# Edits to a minibinder against Sphingomonas lysozyme

The target was lysozyme from Sphingomonas, or possibly one domain of it.

Target sequence: MGGLTQWEGKKNVGYLDIVGIPTACVGDTNNVVVGKFYSDAECRARLEQQAIVHVSEVKRCTPSIGGGQLVAAGLLAYNIGGAAYCKSTVDRMFDAGKIRAGCDAFRMWNKAGGKVVRGLVNRREFERTLCLQGIPASTGR

Starting binder sequence: LKEKIEKEGEEIYKKMDKLFLEVNKNPKDDKLAIKFITDVLQDAYNLKKKAGIVKNPDKKTKQIIYFVDSLQ

Backbone model:
């Protein structure tokens, strides 16, 4: 598969990612069969289900957050997994009421295969910005 | 095609800004966080699919494409 049709076909067709994980749709690795076609409707359903799962996981580990912090943490958990999020410095800072420190700790999640990846650095900054923009002006910390 | 892609990128940012404001006004409504993540990621993914043949898109569109690339 090559060219522009390969791009669309790859995302709608299960493939092995760079580290060998069966992947499809929007980074979905749940019960993916390499070579199987996933319609746009299935990809949308998988995306919504993953958003529900990861926001729910974040809320269970970090019941105190909402708004922009919950959006940012949900995006982080979507990328790194709920188990990793729940063991993270991000979760610990939020649980301690240290919201700005929790947002800043997103920067720690910048590696793939043990190496700092520029794409993850940039993604963490975007997510950190959402996190910080969600802090109300009246909040002490 | 390039102009259309860049206009779509602007519309994604406008939708994102509107949804984010609503999320922060209703911080106890976890469904809004789910909606933000779902809609933003879906729109970004769809833009990336269309933009695969457009060279040198504007900064906003590049940021959306780059964000989707980090999901892979």
């Amino acid at each position: 598969m090559g060219g522009l049709t390969q791009w669309e076909g790859k995302k709608n067709v299960g493939y092995l990612d760079i580290v060998g994980i069966p992947t499809a749709c929007v980074g979905d690795t749940n019960n993916v069969v390499v070579g199987k076609f996933y319609s746009d409707a299935e990809c949308r359903a998988r995306l919504e289900q993953q958003a529900i799962v990861h926001v729910s996981e974040v809320k269970r580990c970090t019941p105190s957050i909402g708004g922009g912090q919950l959006v940012a943490a949900g995006l982080l958990a979507y990328n790194i997994g709920g188990a990793a999020y729940c063991k993270s410095t991000v979760d610990r800072m939020f649980d301690a009421g240290k919201i700005r420190a929790g947002c800043d700790a997103f920067r720690m999640w910048n590696k793939a295969g043990g190496k700092v990846v520029r794409g993850l650095v940039n993604r963490r900054e975007f997510e950190r910005t959402l996190c910080l923009q969600g802090i109300p002006a009246s909040t002490g910390r | 095609l390039k102009e259309k892609i860049e206009k779509e990128g602007e519309e994604i940012y406008k939708k994102m800004d509107k949804l984010f404001l609503e999320v922060n006004k209703n911080p106890k409504d976890d469904k809004l966080a789910i909606k933000f993540i779902t809609d933003v990621l879906q729109d970004a993914y769809n833009l990336k699919k269309k933009a695969g043949i457009v060279k040198n898109p504007d900064k906003k569109t590049k940021q959306i494409i780059y964000f989707v690339d980090s999901l892979q």

All structures and changes in binding described here were predicted computationally, and none was measured experimentally.

## p.Pro27Leu, p.Ala33Phe and p.Tyr66Thr

This mutant was predicted to bind far more weakly than the starting design. Binder Pro27 had formed a backbone hydrogen bond with target Gly67, Ala33 had rested against target Leu70 and Val71, and Tyr66 against target Gly119 and Asn122. Phenylalanine may have been too bulky for position 33, but the mutant could not be placed reliably and no edit could be singled out.

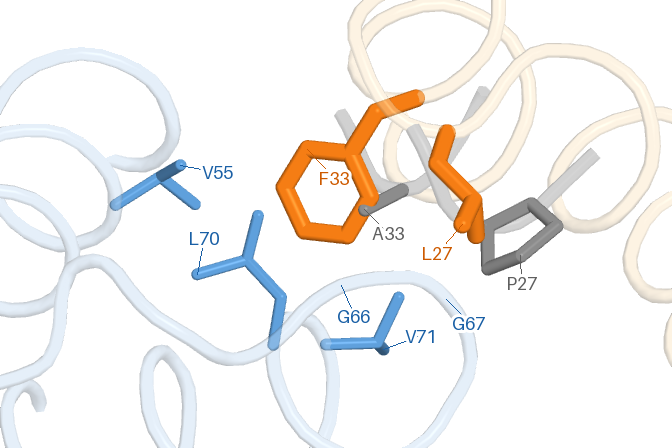
The p.Ala33Phe and p.Pro27Leu edits near target Gly67, Leu70 and Val71, with old side chains gray, new ones orange and target residues blue. The close-ups each come from a single predicted structure, whose polar contacts are dashed; only those that persist from model to model count as bonds in the text.

## p.Lys49Gln

The p.Lys49Gln edit was predicted to be neutral. Lys49, in binder helix 2, had lain against target Trp7 and Glu8, whereas glutamine made no lasting contact. The lysine therefore seemed to contribute little, and the starting design remained the working design.

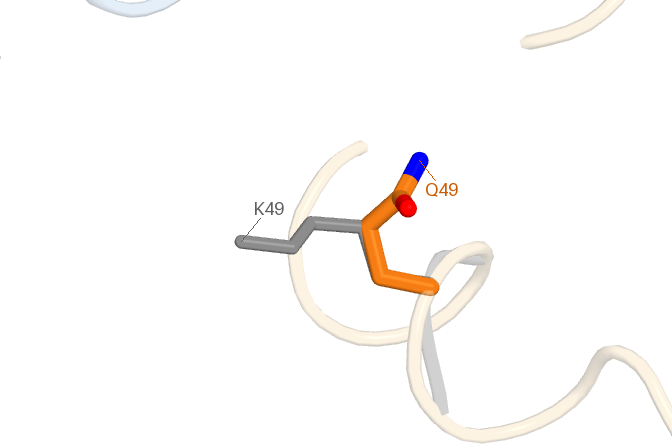
The p.Lys49Gln edit, with the old binder superposed on the new pose and no target residue near enough to draw.

## p.Pro27Val, p.Lys49Arg and p.Tyr66His

Predicted binding was essentially unchanged by these edits. Binder Val27 preserved the backbone hydrogen bond to target Gly67, and Arg49 touched target Trp7 and Lys11 while hydrogen-bonding to Asn12. Binder His66 lost the tyrosine's contacts. Gains and losses may have cancelled, and the edits were not retained.

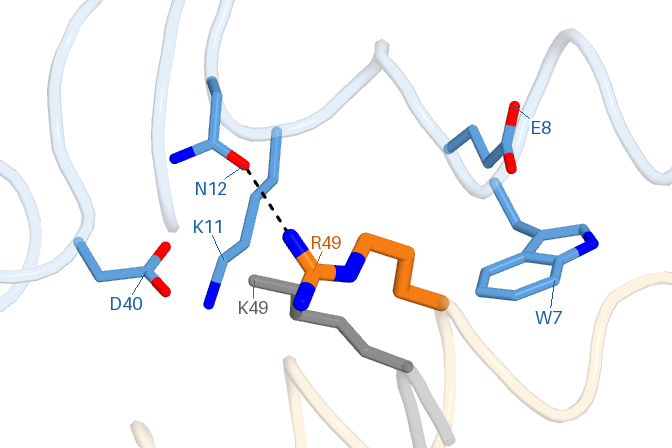
The p.Lys49Arg edit with target Trp7, Lys11 and Asn12.

## p.Phe36Glu, p.Asp39Asn and p.Lys49Glu

Together, these helix 2 edits were predicted to destabilize the complex severely. Binder Phe36 had bridged target Val71 and Leu130, but glutamate reached only Val71 and put a charge against a nonpolar surface. At binder position 39, the salt bridge to target Arg44 became a hydrogen bond, while Glu49 lay against target Lys11. The first two changes were plausible causes.

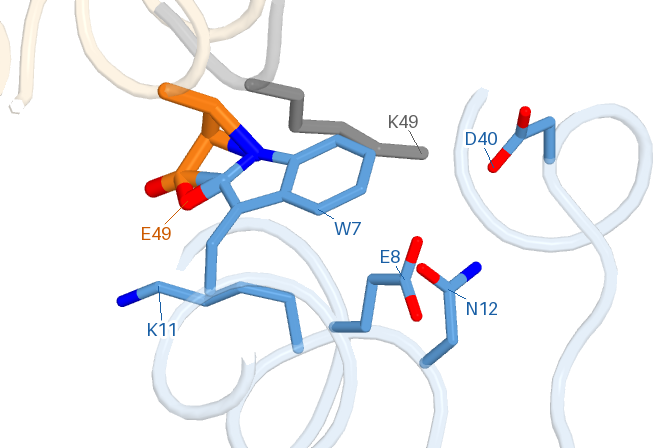
The p.Lys49Glu edit with target Trp7, Glu8 and Lys11.

## p.Tyr45Ile

The p.Tyr45Ile mutant was predicted to bind about as well as the working design and was not adopted. Isoleucine took over the tyrosine's contact with target Val26, which binder Leu71 now also touched. At this stage, a smaller hydrophobic side chain apparently sufficed.

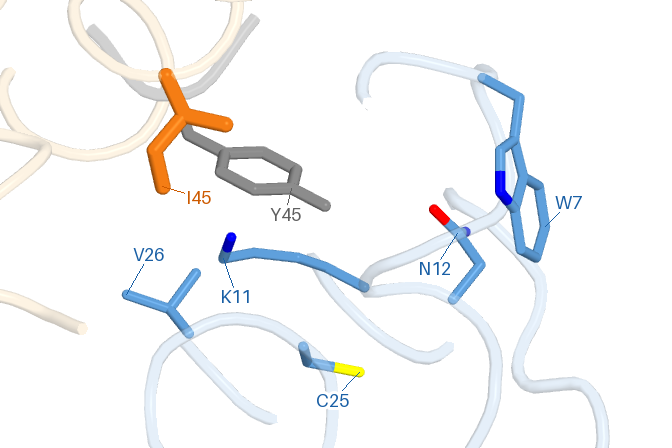
The p.Tyr45Ile edit with target Val26 and its neighbors.

## p.Ile53Gln

With p.Ile53Gln, the binder was predicted to bind more tightly, and this mutant became the working design. Neither residue at this loop position contacted the target consistently. Elsewhere, binder Leu71 gained a backbone hydrogen bond to target Arg123 and contact with Phe126, while binder Phe67 left Arg123. The benefit may have been indirect, as no contact at position 53 explained it.

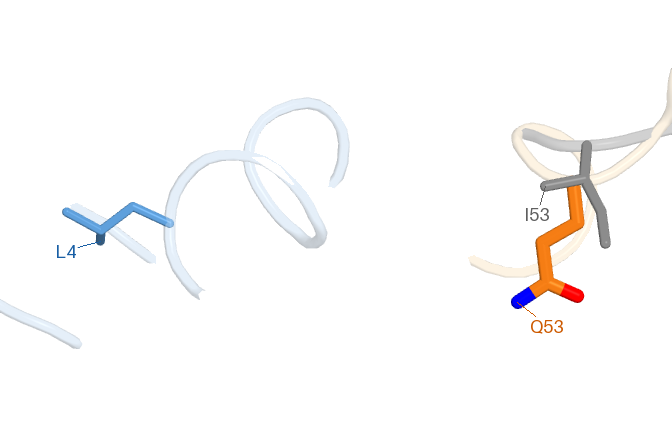
The p.Ile53Gln edit with target Leu4.

## p.Phe20Leu, p.Lys49Trp and p.Phe67Leu

This combination was predicted to be beneficial, and all three edits joined Gln53 in the working design. Binder Lys49, which by then touched target Lys10 and paired with Asp40, gave way to a tryptophan lying along target Gly9, Lys10 and Lys11. Its broad ring plausibly suited that loop's backbone and aliphatic lysine stems. Nearby, binder Tyr45 and Asn46 gained hydrogen bonds to target Asn12 and Lys11, respectively.

In helix 1, binder Leu20 kept target Leu130 and Gln133 but lost Gly68. In helix 3, Leu67 kept target Phe126 and added packing and a backbone hydrogen bond with Arg123, while binder Leu71 lost its recent contacts with both. The individual contributions were not separated.

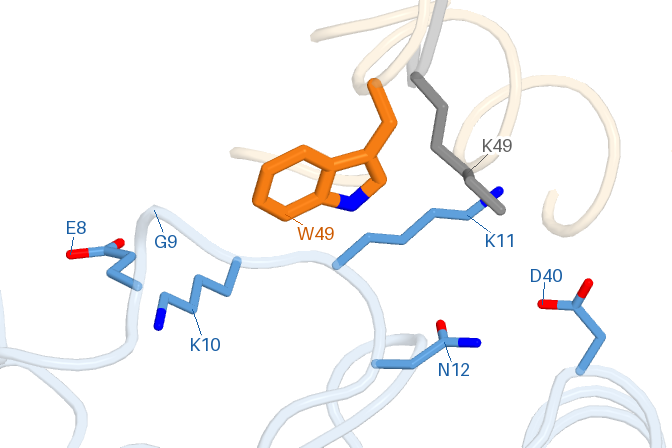
The p.Lys49Trp edit with target Gly9, Lys10, Lys11 and Asp40.

## p.Met16Gln, p.Leu20Val and p.Leu71Ile

The resulting mutant was expected to be a weaker binder and was set aside. Binder Gln16 still met target Phe126, though with a more polar side chain, and the shorter Val20 only grazed target Leu130 and Gln133. Binder Ile71 exchanged target Val26, Tyr78 and Asn79 for Leu120. Poorer hydrophobic packing at any of these sites could have been responsible.

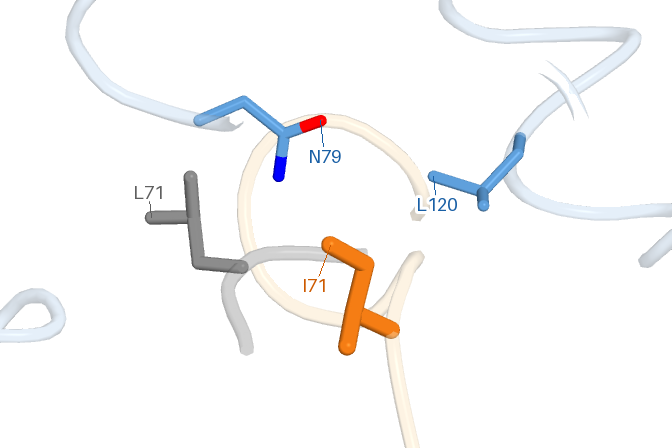
The p.Leu71Ile edit with target Asn79 and Leu120, the old binder superposed on the new pose.

## p.Gln42Lys

On its own, p.Gln42Lys was predicted to be deleterious. Binder Gln42 had packed against target Leu47, whereas lysine made only marginal contact with Leu47 and Arg44. The hydrogen bonds from binder Tyr45 and Asn46 also disappeared. A positive charge beside target Arg44 may have unsettled this part of helix 2.

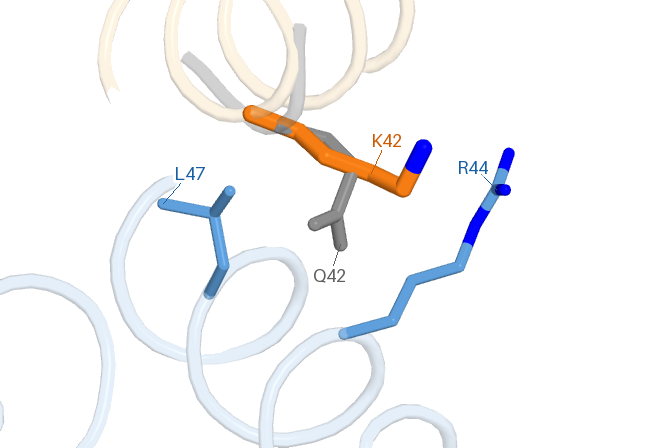
The p.Gln42Lys edit with target Arg44 and Leu47.

## p.Ile34Val

Shortening binder Ile34 to valine was predicted to be neutral, so isoleucine stayed. Valine maintained the contacts with target Ile52 and Val55 and also touched Ala51. This nonpolar helical surface appeared to accept either branched side chain.

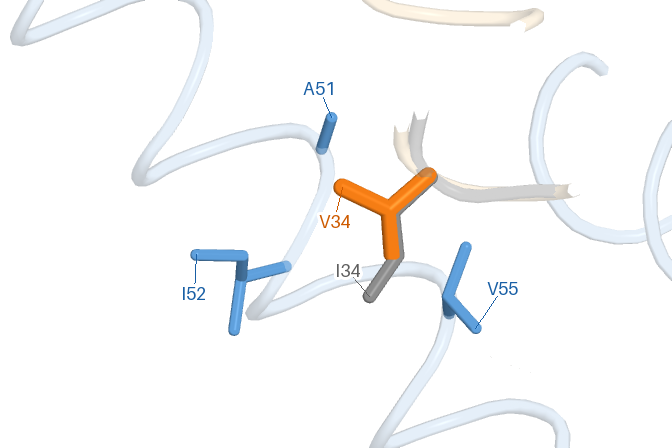
The p.Ile34Val edit with target Ala51, Ile52 and Val55.

## p.Tyr13Val

No appreciable change in binding was predicted for p.Tyr13Val, which was not kept. The helix 1 tyrosine had touched target Phe126, and valine no longer did. That contact seemed dispensable, perhaps because binder Met16, Gln63 and Leu67 also covered the ring.

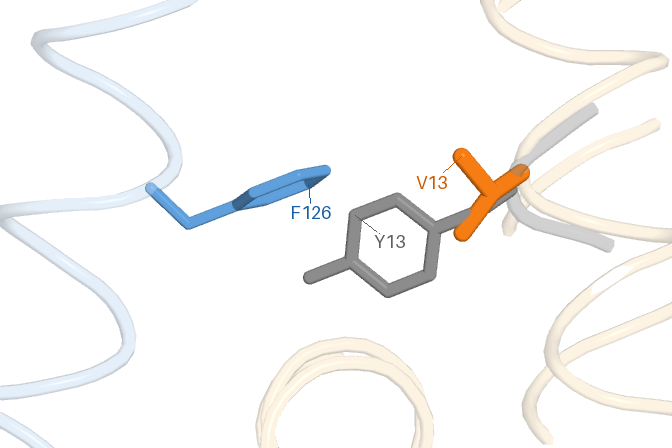
The p.Tyr13Val edit with target Phe126.

## p.Gln42Ile, p.Tyr45Glu and p.Trp49Ile

This mutant was predicted to bind worse than the working design. Binder Ile42 touched target Arg44 and Leu47, but Glu45 lost the tyrosine's hydrogen bonds to target Asn12 and its contact with Cys25. Of the three loop residues covered by binder Trp49, isoleucine reached only target Lys11. Removing both aromatic rings probably loosened the hold on this loop.

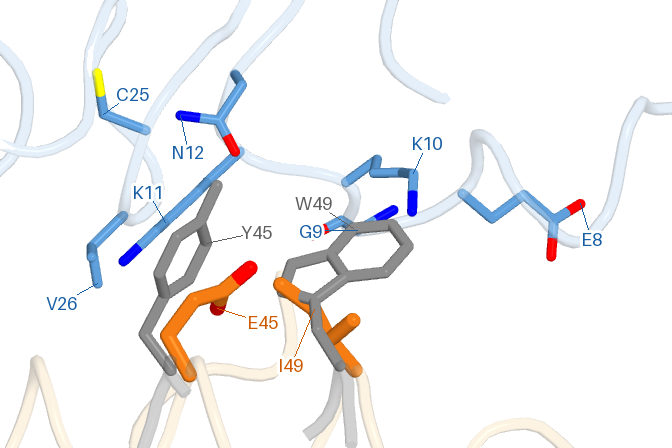
The p.Tyr45Glu and p.Trp49Ile edits with target Gly9 to Asn12, Cys25 and Val26.

## p.Asp39Ala, p.Leu41Glu and p.Leu67Phe

These edits were predicted to weaken binding sharply. Binder Ala39 could not form the salt bridge to target Arg44. Binder Leu41 had sat among target Leu47, Leu75 and Tyr78; glutamate lost Tyr78 but paired with Arg123. Binder Phe67 retained only target Phe126. The new ion pair probably could not offset the lost one and the cost of placing a carboxylate among leucines.

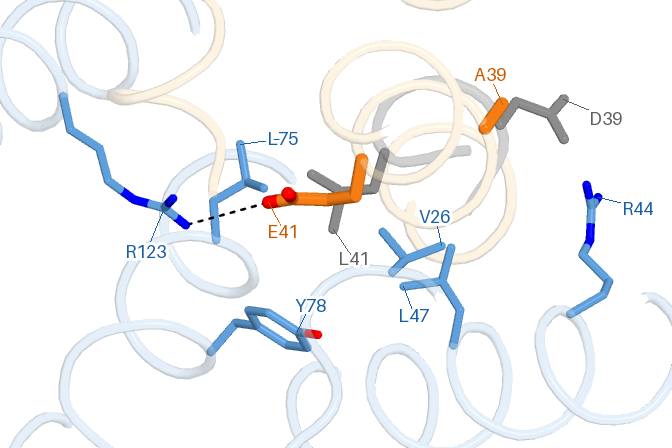
The p.Leu41Glu and p.Asp39Ala edits with target Arg44, Leu47, Leu75, Tyr78 and Arg123.

## p.Met16Leu, p.Ile37Phe and p.Gln63Arg

Weaker binding was predicted for this combination. Binder Leu16 and Arg63 both stayed on target Phe126. Binder Phe37 kept target Ala51, Gly74 and Leu75 but traded Val71 for Tyr78, and neighboring binder residues 33, 36 and 38 lost contacts. The larger ring may have pushed helix 2 out of its close fit, although it was not tested alone.

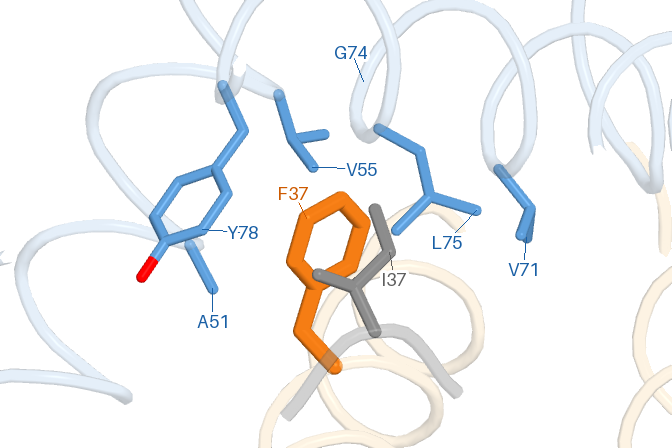
The p.Ile37Phe edit with target Ala51, Val71, Gly74, Leu75 and Tyr78.

## p.Pro27Arg

The p.Pro27Arg edit left predicted binding about the same and was not carried forward. In place of proline's backbone hydrogen bond to target Gly67, arginine bonded to target Gln69 and the backbones of Gly66 and Gly134. These added bonds brought no net gain, perhaps because polar groups at the interface edge are already well hydrated.

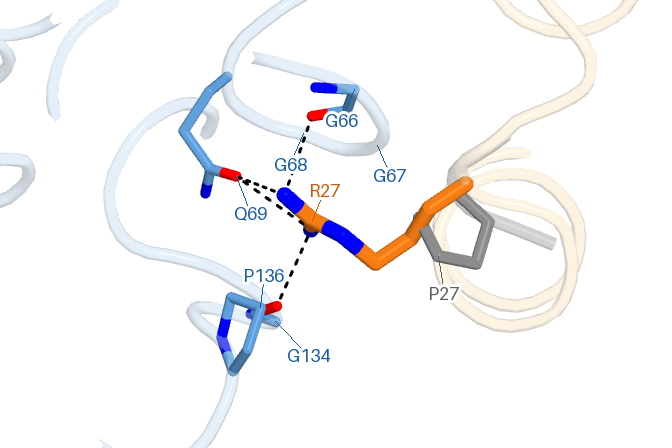
The p.Pro27Arg edit with target Gly66, Gly67, Gln69 and Gly134.

## p.Asn24His, p.Phe36Leu and p.Gln42Lys

This mutant was expected to be a much weaker binder. Binder His24 lost asparagine's hydrogen bond to the target Gly68 backbone, and Leu36 fell short of target Leu130. Binder Lys42 brought like charge close to target Arg44, whose salt bridge with binder Asp39 was lost. Lys42 had been unfavorable alone, and the other edits probably added to the penalty.

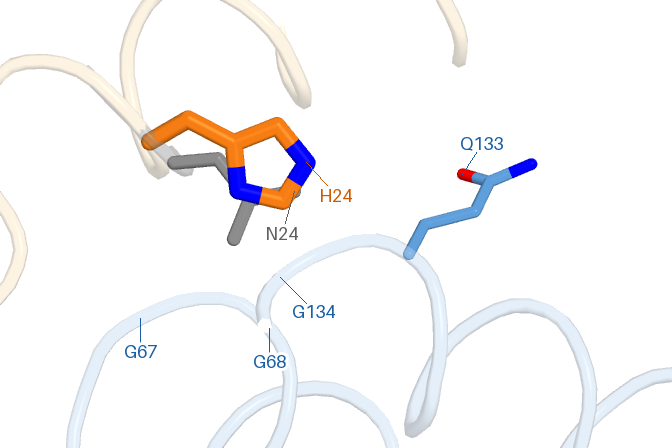
The p.Asn24His edit with target Gly68, Gln133 and Gly134.

## p.Asp30Phe

Despite the change in chemistry, p.Asp30Phe was predicted to be neutral and was not adopted. Phenylalanine gave up aspartate's salt bridge with target Lys59 but still packed against Lys59 and Leu70. Either the ion pair mattered little or nonpolar contact compensated for it.

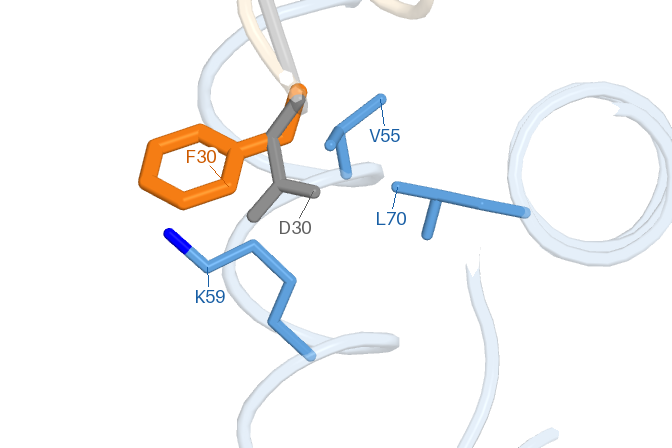
The p.Asp30Phe edit with target Lys59 and Leu70.

## p.Asp39Glu, p.Tyr45Leu and p.Asn46Lys

These edits were predicted to destabilize the complex. Although still acidic, binder Glu39 did not hold target Arg44, suggesting that side-chain length mattered. Binder Leu45 kept target Lys11 and Val26 but lost Cys25 and the hydrogen bonds to Asn12. Binder Lys46 lost asparagine's hydrogen bond to target Lys11, which it may have repelled.

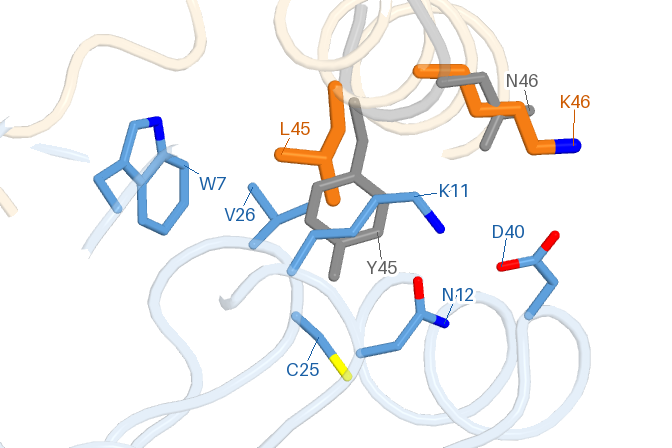
The p.Tyr45Leu and p.Asn46Lys edits with target Lys11, Asn12, Cys25 and Val26.

## p.Phe36Asn

The single edit p.Phe36Asn was predicted to be strongly deleterious. Like glutamate and leucine before it, asparagine touched target Val71 but not Leu130. Binder Ala33 also lost target Val71, and Tyr45 its hydrogen bonds to target Asn12. With the position now isolated, the likely inference was that a large hydrophobic ring spanning Val71 and Leu130 anchored helix 2.

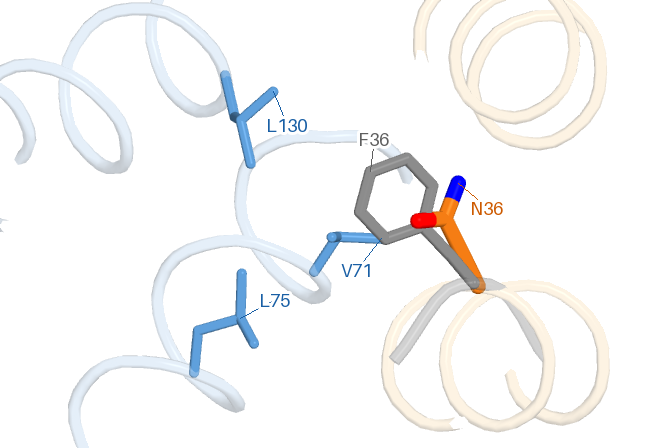
The p.Phe36Asn edit with target Val71, Leu75 and Leu130.

## Final design and interface preferences

The best design carried p.Phe20Leu, p.Lys49Trp, p.Ile53Gln and p.Phe67Leu. It was predicted to bind far more tightly than the starting design, with a confidently modelled interface.

Final binder sequence: LKEKIEKEGEEIYKKMDKLLLEVNKNPKDDKLAIKFITDVLQDAYNLKWKAGQVKNPDKKTKQIIYLVDSLQ

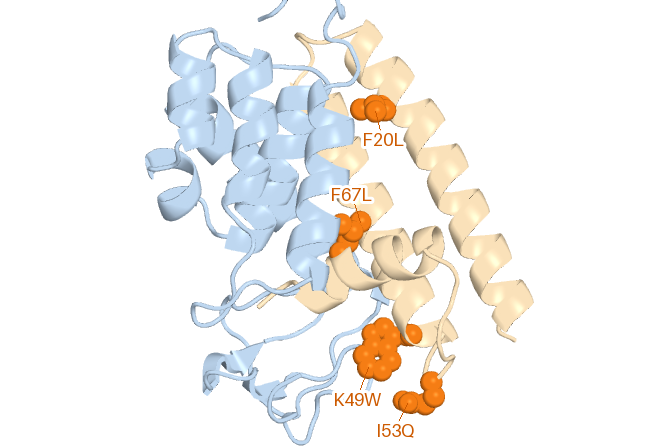
The final complex, with the target pale blue, the binder pale orange and side chains differing from the start as orange spheres.

The predictions favored a hydrophobic helix 2 face against the target's helices. Binder Phe36, spanning target Val71 and Leu130, had the clearest support. Combined edits also pointed to a small residue at binder position 33, aliphatic side chains at 37 and 41, and leucine at 20 and 67 near target Leu130 and Phe126.

Around this core, the models favored binder Asp39 opposite target Arg44, Asn24 on the target Gly68 backbone, and Tyr45, Asn46 and Trp49 along the target loop from Gly9 to Asn12. Binder Gln53 helped without steady target contact, while positions 13, 27, 30 and 34 tolerated the single substitutions tried. The predictions argued against shrinking Phe36, placing lysine at binder position 42 beside target Arg44 and, less directly, putting charge or extra bulk into the hydrophobic core.